User: The target is the DUF4258 domain-containing protein: MPVVITEHARKRLNQKRQENISTSDIIEAASGIPGHIPSATRFRGFVAKSGRVFDIVAKDIPGRRLVVTVIGK

The starting nanobody, numbered sequentially, is: EVQLVESGGGVVQPGGSLRLSCAASGFTSDLYEDYWYRQAAGIERELIASIDDDGDTDYVDSVKGRFTISRDNSENTMYLQMNSLRAEDTGLYYCAREDWANFEDDLFDDDALEYWGQGTLVTVSS

Predicted structure:
């Protein structure tokens, strides 16, 4: 199931709060979540390659896992 | 139906304080982020403060140390405490909510579900 980063999440990724978190970090985090995500859910405590801690909000739709937003910690 | 209503704007002298309120109603989820924006005449609308669903806050540099965003979940109300006000803080202040729980399946829609209040006017003048 491919992971898709929404345009909203991409814009948020360019903000200072999300500094040093990459699109590849987000894709890896979302791909690693087991099971089906039937509604938007915040998953916490991922570690970017840079060492930054972040959360994502994700949900599954037919054929895809959406990353709705990213929250730098 | 969802609604955000701002209040607390007014006229104040430089160095003074105001507290803005944003009452939320009709929302069914705890998965969101709230914002305060402001717009002065002839200037683009500016994000000034945010508070996420965990209560984590962020501020633009121009208001850090002077403005405090907070939330009272028991009253579904967000606040902006504004201290040490300056003339350049004059503007129309909006609250906004980004509801992550009800995000639609539109992958290319830049109009992500954001809800806005109508704004409350803050005037800082002697």
């Amino acid at each position: 199931m491919p992971v898709v980063i929404t345009e909203h999440a991409r814009k948020r990724l360019n903000q200072k709060r999300q500094e040093n978190i990459s699109t590849s970090d987000i894709i890896e985090a979302a791909s690693g979540i087991p099971g089906h995500i039937p509604s938007a859910t915040r998953f916490r405590g991922f570690v970017a390659k840079s060492g930054r801690v972040f959360d994502i909000v994700a949900k599954d739709i037919p054929g895809r896992r959406l990353v709705v937003t990213v929250i730098g910690k | 139906e969802v609604q955000l209503v701002e209040s607390g704007g007014g006229v104040v002298q430089p160095g003074g304080s105001l507290r803005l309120s944003c009452a939320a109603s009709g929302f069914t989820s705890d998965l969101y982020e709230d914002y305060w924006y402001r717009q002065a005449a002839g200037i683009e609308r500016e994000l000034i403060a945010s508070i996420d669903d965990d209560g984590d806050t962020d501020y633009v540099d121009s208001v850090k140390g002077r403005f405090t965003i907070s939330r009272d979940n028991s009253e579904n109300t967000m606040y902006l405490q504004m201290n040490s006000l300056r003339a350049e803080d004059t503007g129309l202040y909006y609250c906004a909510r980004e509801d992550w729980a009800n995000f639609e399946d539109d992958l290319f829609d830049d109009d992500a579900l954001e809800y806005w209040g109508q704004g409350t006017l803050v005037t800082v003048s002697s």

All structures and effects on binding here are computed predictions, not measurements. What does W100V/L107M do to the nanobody?

Reply: It is predicted to diminish binding sharply. In the parent sequence, CDR3's W100 rests against target V57, T69 and I71, and L107 against target V4 and L66. The candidate cannot be placed reliably, so lost aromatic bulk is only a possible cause.

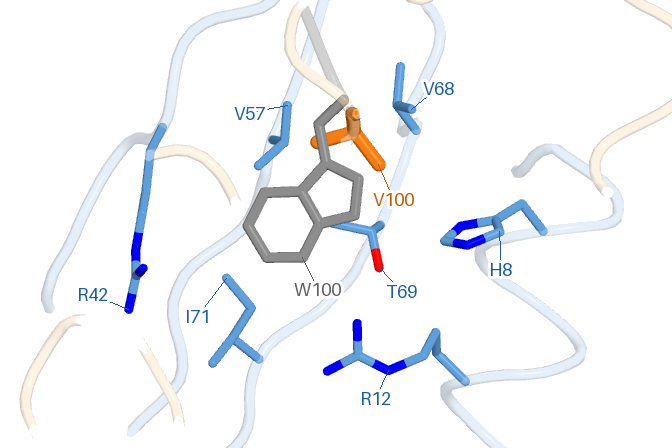
W100V near target V57, T69 and I71, with the old side chain gray, the new one orange and target residues blue. Dashes in these pictures mark polar contacts in a single prediction; the text counts only contacts that most of the models share.

User: What about L31S/W100M?

Reply: This is predicted to be strongly deleterious, again with no dependable binding mode. Binder L31 originally contacts target A40. Methionine, like valine, may substitute poorly for tryptophan's broad ring, though neither mutation is isolated.

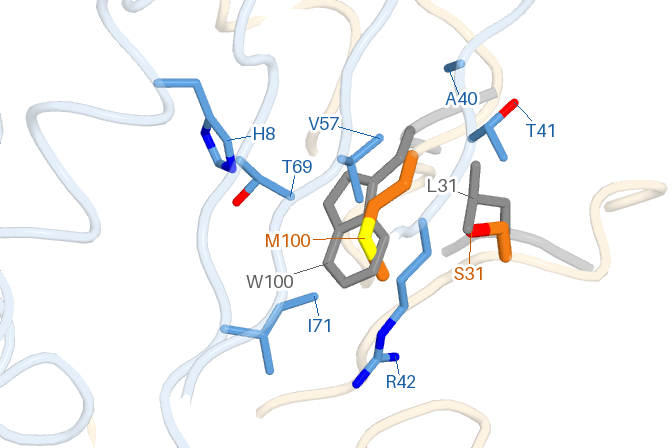
W100M and L31S near target A40, V57 and I71.

User: And D58W/E98N?

Reply: The pair is predicted to diminish binding. Binder W58 lies against target R17, while N98 still touches target H8 but lacks glutamate's hydrogen bond. Removing acids may be costly on this basic surface.

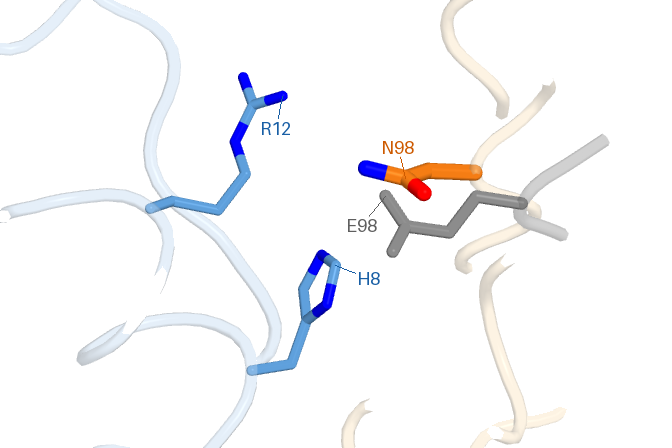
E98N beside target H8 and R12.

User: How does D56Q/W100Y fare?

Reply: It is predicted to be deleterious. Binder Q56 trades a salt bridge with target K73 for hydrogen bonds to R17 and the G72 backbone. Binder Y100 leaves target V57 and I71 for H8, V68 and a hydrogen bond to R12. These gains apparently fail to compensate.

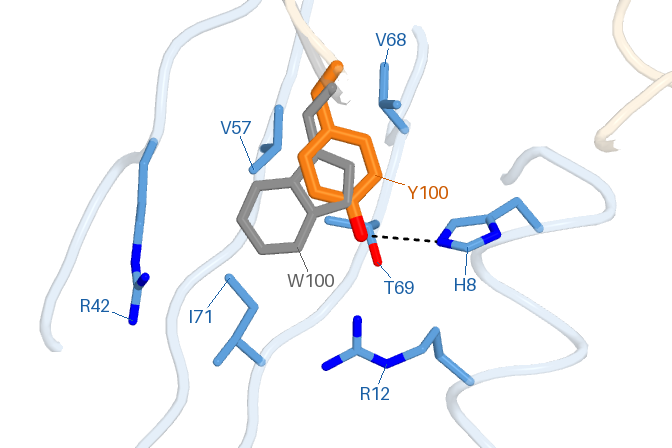
W100Y among target H8, R12, V57 and V68.

User: What happens with D52E/D58A?

Reply: Binding is predicted to diminish. The longer binder E52 keeps its salt bridges to target R17 and R42 and adds K73, while A58 gives up only a marginal contact with target R17. The contacts leave the decline unexplained.

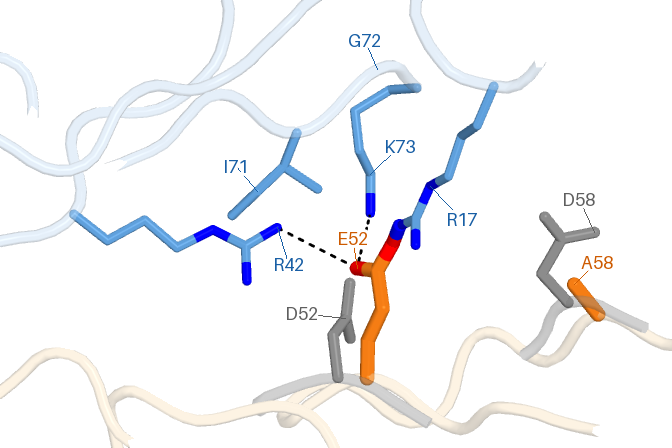
D52E and D58A near target R17, R42 and K73.

User: And D52Y/D58R at the same positions?

Reply: These are predicted to be highly deleterious, and no reliable complex emerges. Tyrosine cannot reproduce binder D52's salt bridges, and arginine near target R17 could add repulsion.

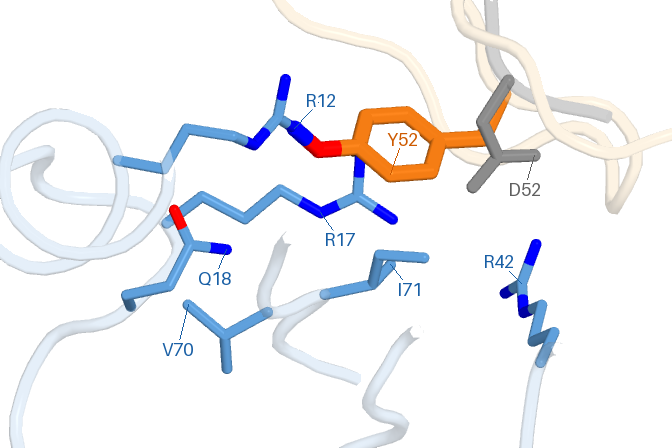
D52Y near target R17, R42 and I71.

User: What does E33D/Y35H do?

Reply: It is predicted to diminish binding. In CDR1, the shorter D33 loses salt bridges to target R12 and R17, while H35, like tyrosine, only grazes R12. Binder D110 also loses its bridge to target K11, so the cause is uncertain.

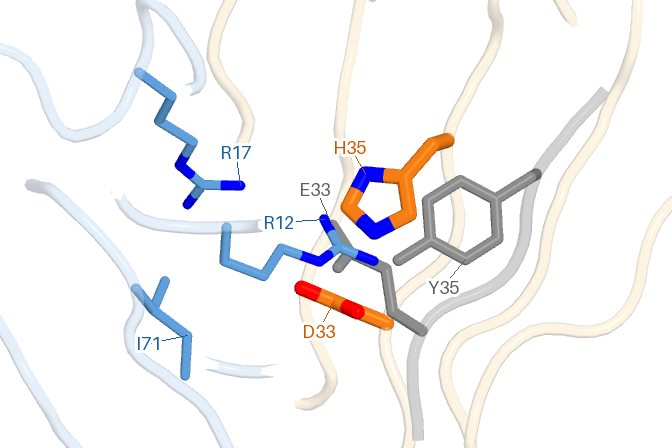
E33D and Y35H beside target R12 and R17.

User: How about L31D/A112H?

Reply: A deleterious effect is predicted. Binder positions 31 and 112 lose their contacts with target A40 and H8, respectively. Salt bridges to the target's arginines also rearrange, suggesting a disturbance beyond the mutated sites.

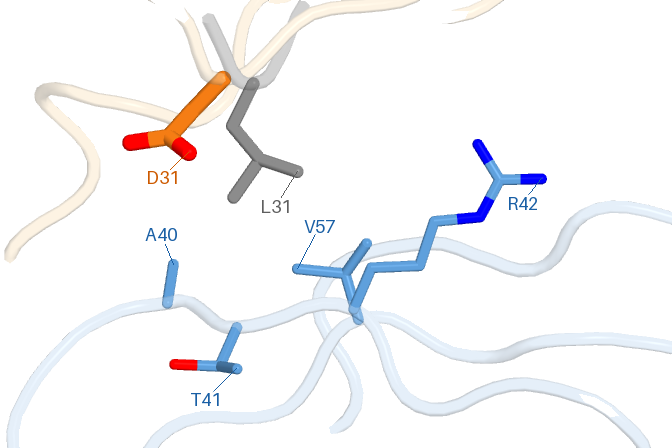
L31D near target A40, T41 and R42.

User: What about E33Y/W100T?

Reply: This candidate is predicted to diminish binding greatly, and its placement is unreliable. It removes the acid facing target R12 and R17, but replacement of binder W100 is a recurring suspect.

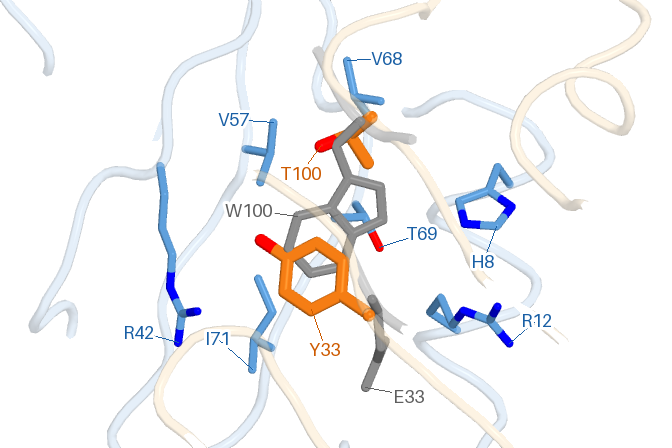
W100T and E33Y near target R12, V57 and I71.

User: And F103I/D110R?

Reply: It is predicted to be neutral, so the parent sequence stays. Binder I103 keeps the contact with target V68 and the backbone hydrogen bond to K59, which needs no aromatic ring. Binder R110 loses target E7 and the K11 salt bridge, suggesting these are dispensable here.

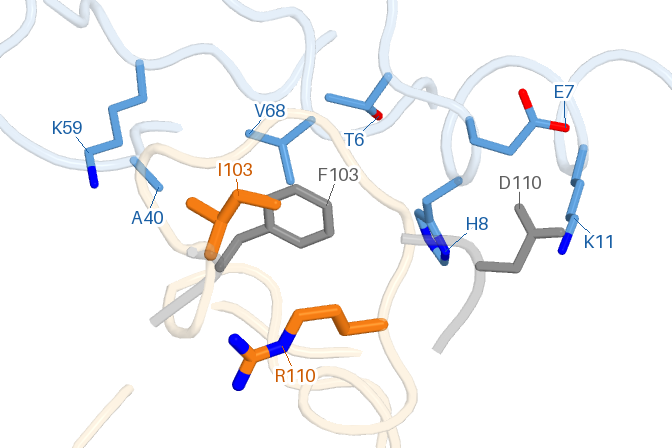
F103I and D110R near target E7, K11, K59 and V68.

User: How does E33I/F108E fare?

Reply: It is predicted to boost binding and becomes the parent sequence. Binder I33 gives up its salt bridges, but Y35 and Y37 now engage target R12, and binder S50 hydrogen-bonds to target R17, perhaps compensating. Binder E108 only brushes target E7, where phenylalanine had no lasting contact. Neither mutation can be credited alone.

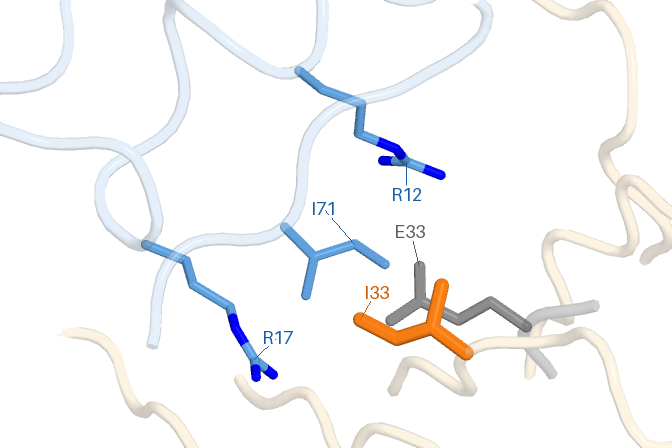
E33I beside target R12, R17 and I71.

User: What does D58Y/D106E do from there?

Reply: It is predicted to be deleterious. Binder Y58 stays against target R17 but loses the salt bridge that D58 now makes with target K16. That loss may matter, since either acid at binder position 106 merely skims target T6.

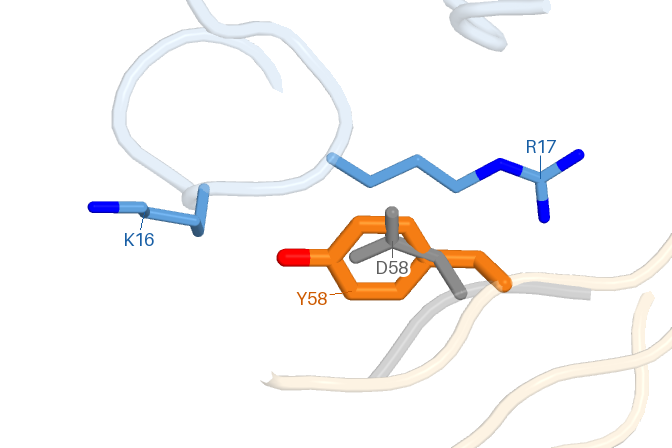
D58Y beside target K16 and R17.

User: And D58Y/L107D?

Reply: Binding is predicted to diminish steeply. Besides the lost bridge to target K16, binder position 107 loses its contact with target L66 and its backbone hydrogen bond to E7. Since the previous candidate shares D58Y, putting a charge in place of this leucine probably adds to the damage.

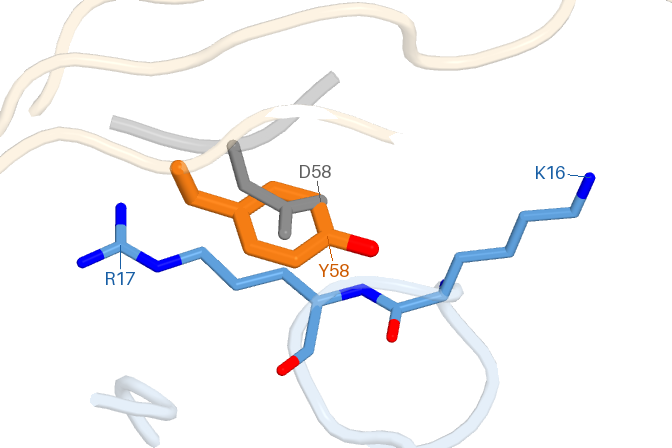
D58Y with target K16 and R17.

User: What about E98D/D105P?

Reply: This pair is predicted to be beneficial and is carried forward. Binder D98 releases target T69 but keeps the H8 hydrogen bond and R12 salt bridge. Binder P105 exchanges a salt bridge with target K59 for packing across K59, I61 and L66, possibly covering for binder L107, which leaves L66. Binder L113 also gains target V68.

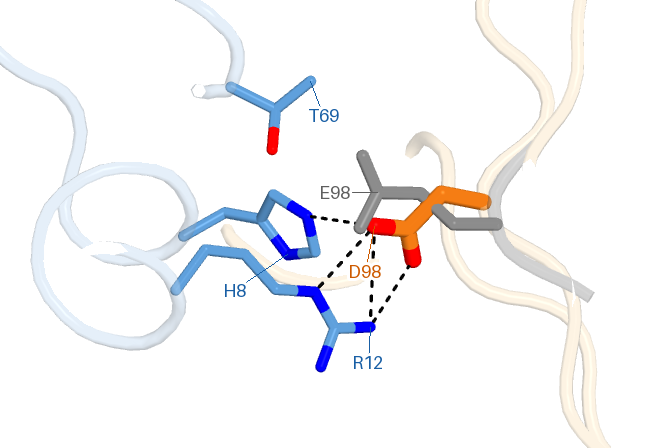
E98D near target H8, R12 and T69.

User: How about L113G/E114D?

Reply: It is predicted to be severely deleterious. Glycine removes the binder's packing against target H8 and V68 and may loosen CDR3. The shorter binder D114 pairs with target R12 instead of engaging H8 and K11, while binder Y37 loses its hydrogen bond to R12.

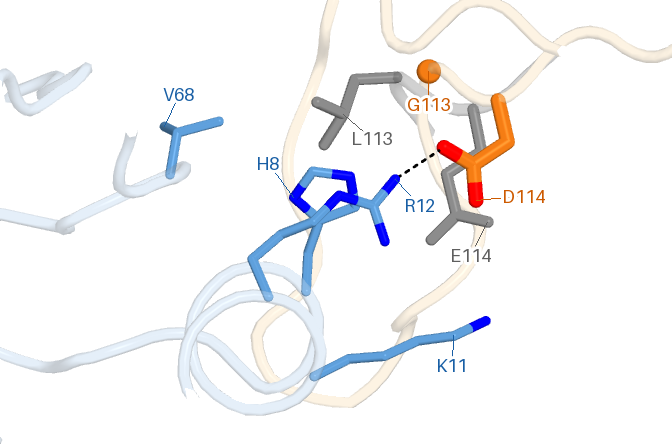
E114D and L113G near target H8, K11, R12 and V68.

User: What happens with L31K/L113F?

Reply: These mutations are predicted to boost binding and join the parent sequence. Binder F113 meets target H8 and V68 as leucine did, perhaps filling the space better, while neither residue at binder position 31 holds a contact. Binder W100 also shifts from target I71 to T41, so the source of the gain is uncertain.

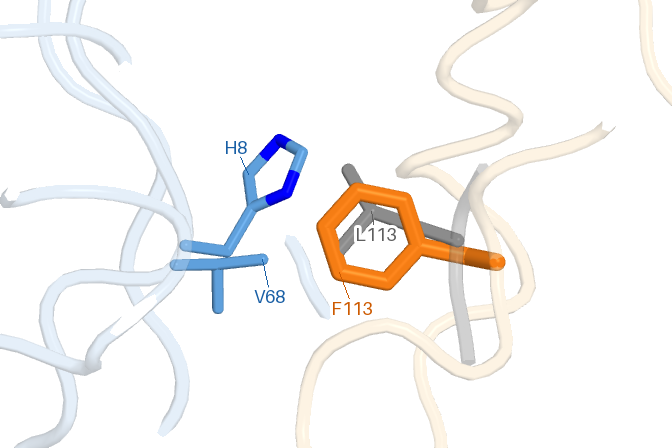
L113F beside target H8 and V68.

User: And Y59Q/D111Q?

Reply: The predicted effect is neutral, and the pair is not kept. Binder Q59 preserves the hydrogen bond to target K16, which uses the binder's backbone. Binder Q111 loses a hydrogen bond and most contact with target H8, apparently at little cost.

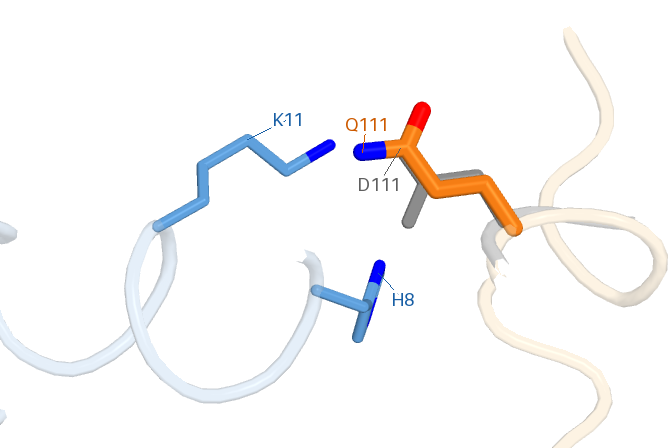
D111Q near target H8 and K11.

User: What does S50Y/T57F do?

Reply: It is predicted to diminish binding substantially. Binder Y50 leans on target R17 without serine's hydrogen bond, and F57 loses threonine's faint contact there. Binder D52 and D53 lose packing too, suggesting that the added bulk displaces CDR2.

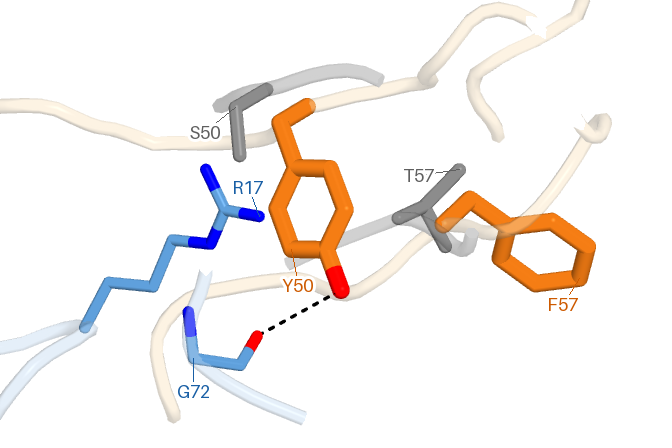
S50Y and T57F near target R17 and G72.

User: Which design is best overall?

Reply: The one carrying L31K/E33I/E98D/D105P/F108E/L113F, which is predicted to bind far better than the start: EVQLVESGGGVVQPGGSLRLSCAASGFTSDKYIDYWYRQAAGIERELIASIDDDGDTDYVDSVKGRFTISRDNSENTMYLQMNSLRAEDTGLYYCARDDWANFEPDLEDDDAFEYWGQGTLVTVSS

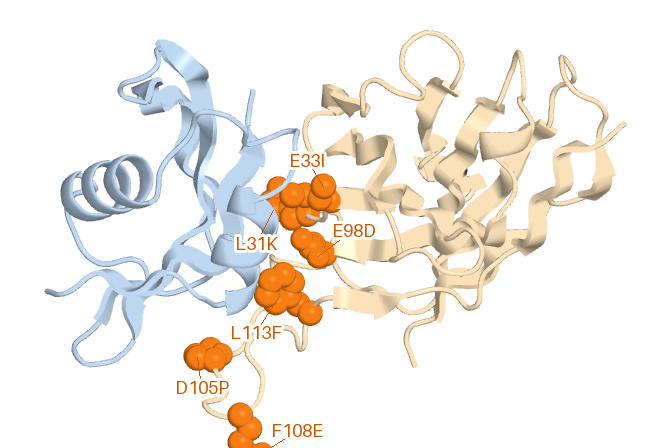
The final complex, with the target pale blue, the binder pale orange and side chains that differ from the start as orange spheres.

User: What does this target want from a binder?

Reply: The predictions favor an acidic CDR2, with binder D52, D53, D54, D56 and D58 facing target K16, R17, R42, R44 and K73, and a small hydrogen-bonding residue at binder position 50. Acids at binder positions 98 and 114 suit the patch of target H8, K11 and R12. Not every salt bridge is needed: binder position 33 accepts isoleucine against target I71, with binder Y35 and Y37 hydrogen-bonding to target R12.

They also favor nonpolar packing from CDR3: W100 against target A40, T41, R42 and V57, F103 and P105 around target K59 and L66, and F113 against target H8 and V68.

Because mutations come in pairs, individual preferences remain inferences. With that limit, the predictions argue against replacing binder W100, removing CDR2's acids, crowding positions 50 and 57, or stripping the hydrophobic side chain from position 113.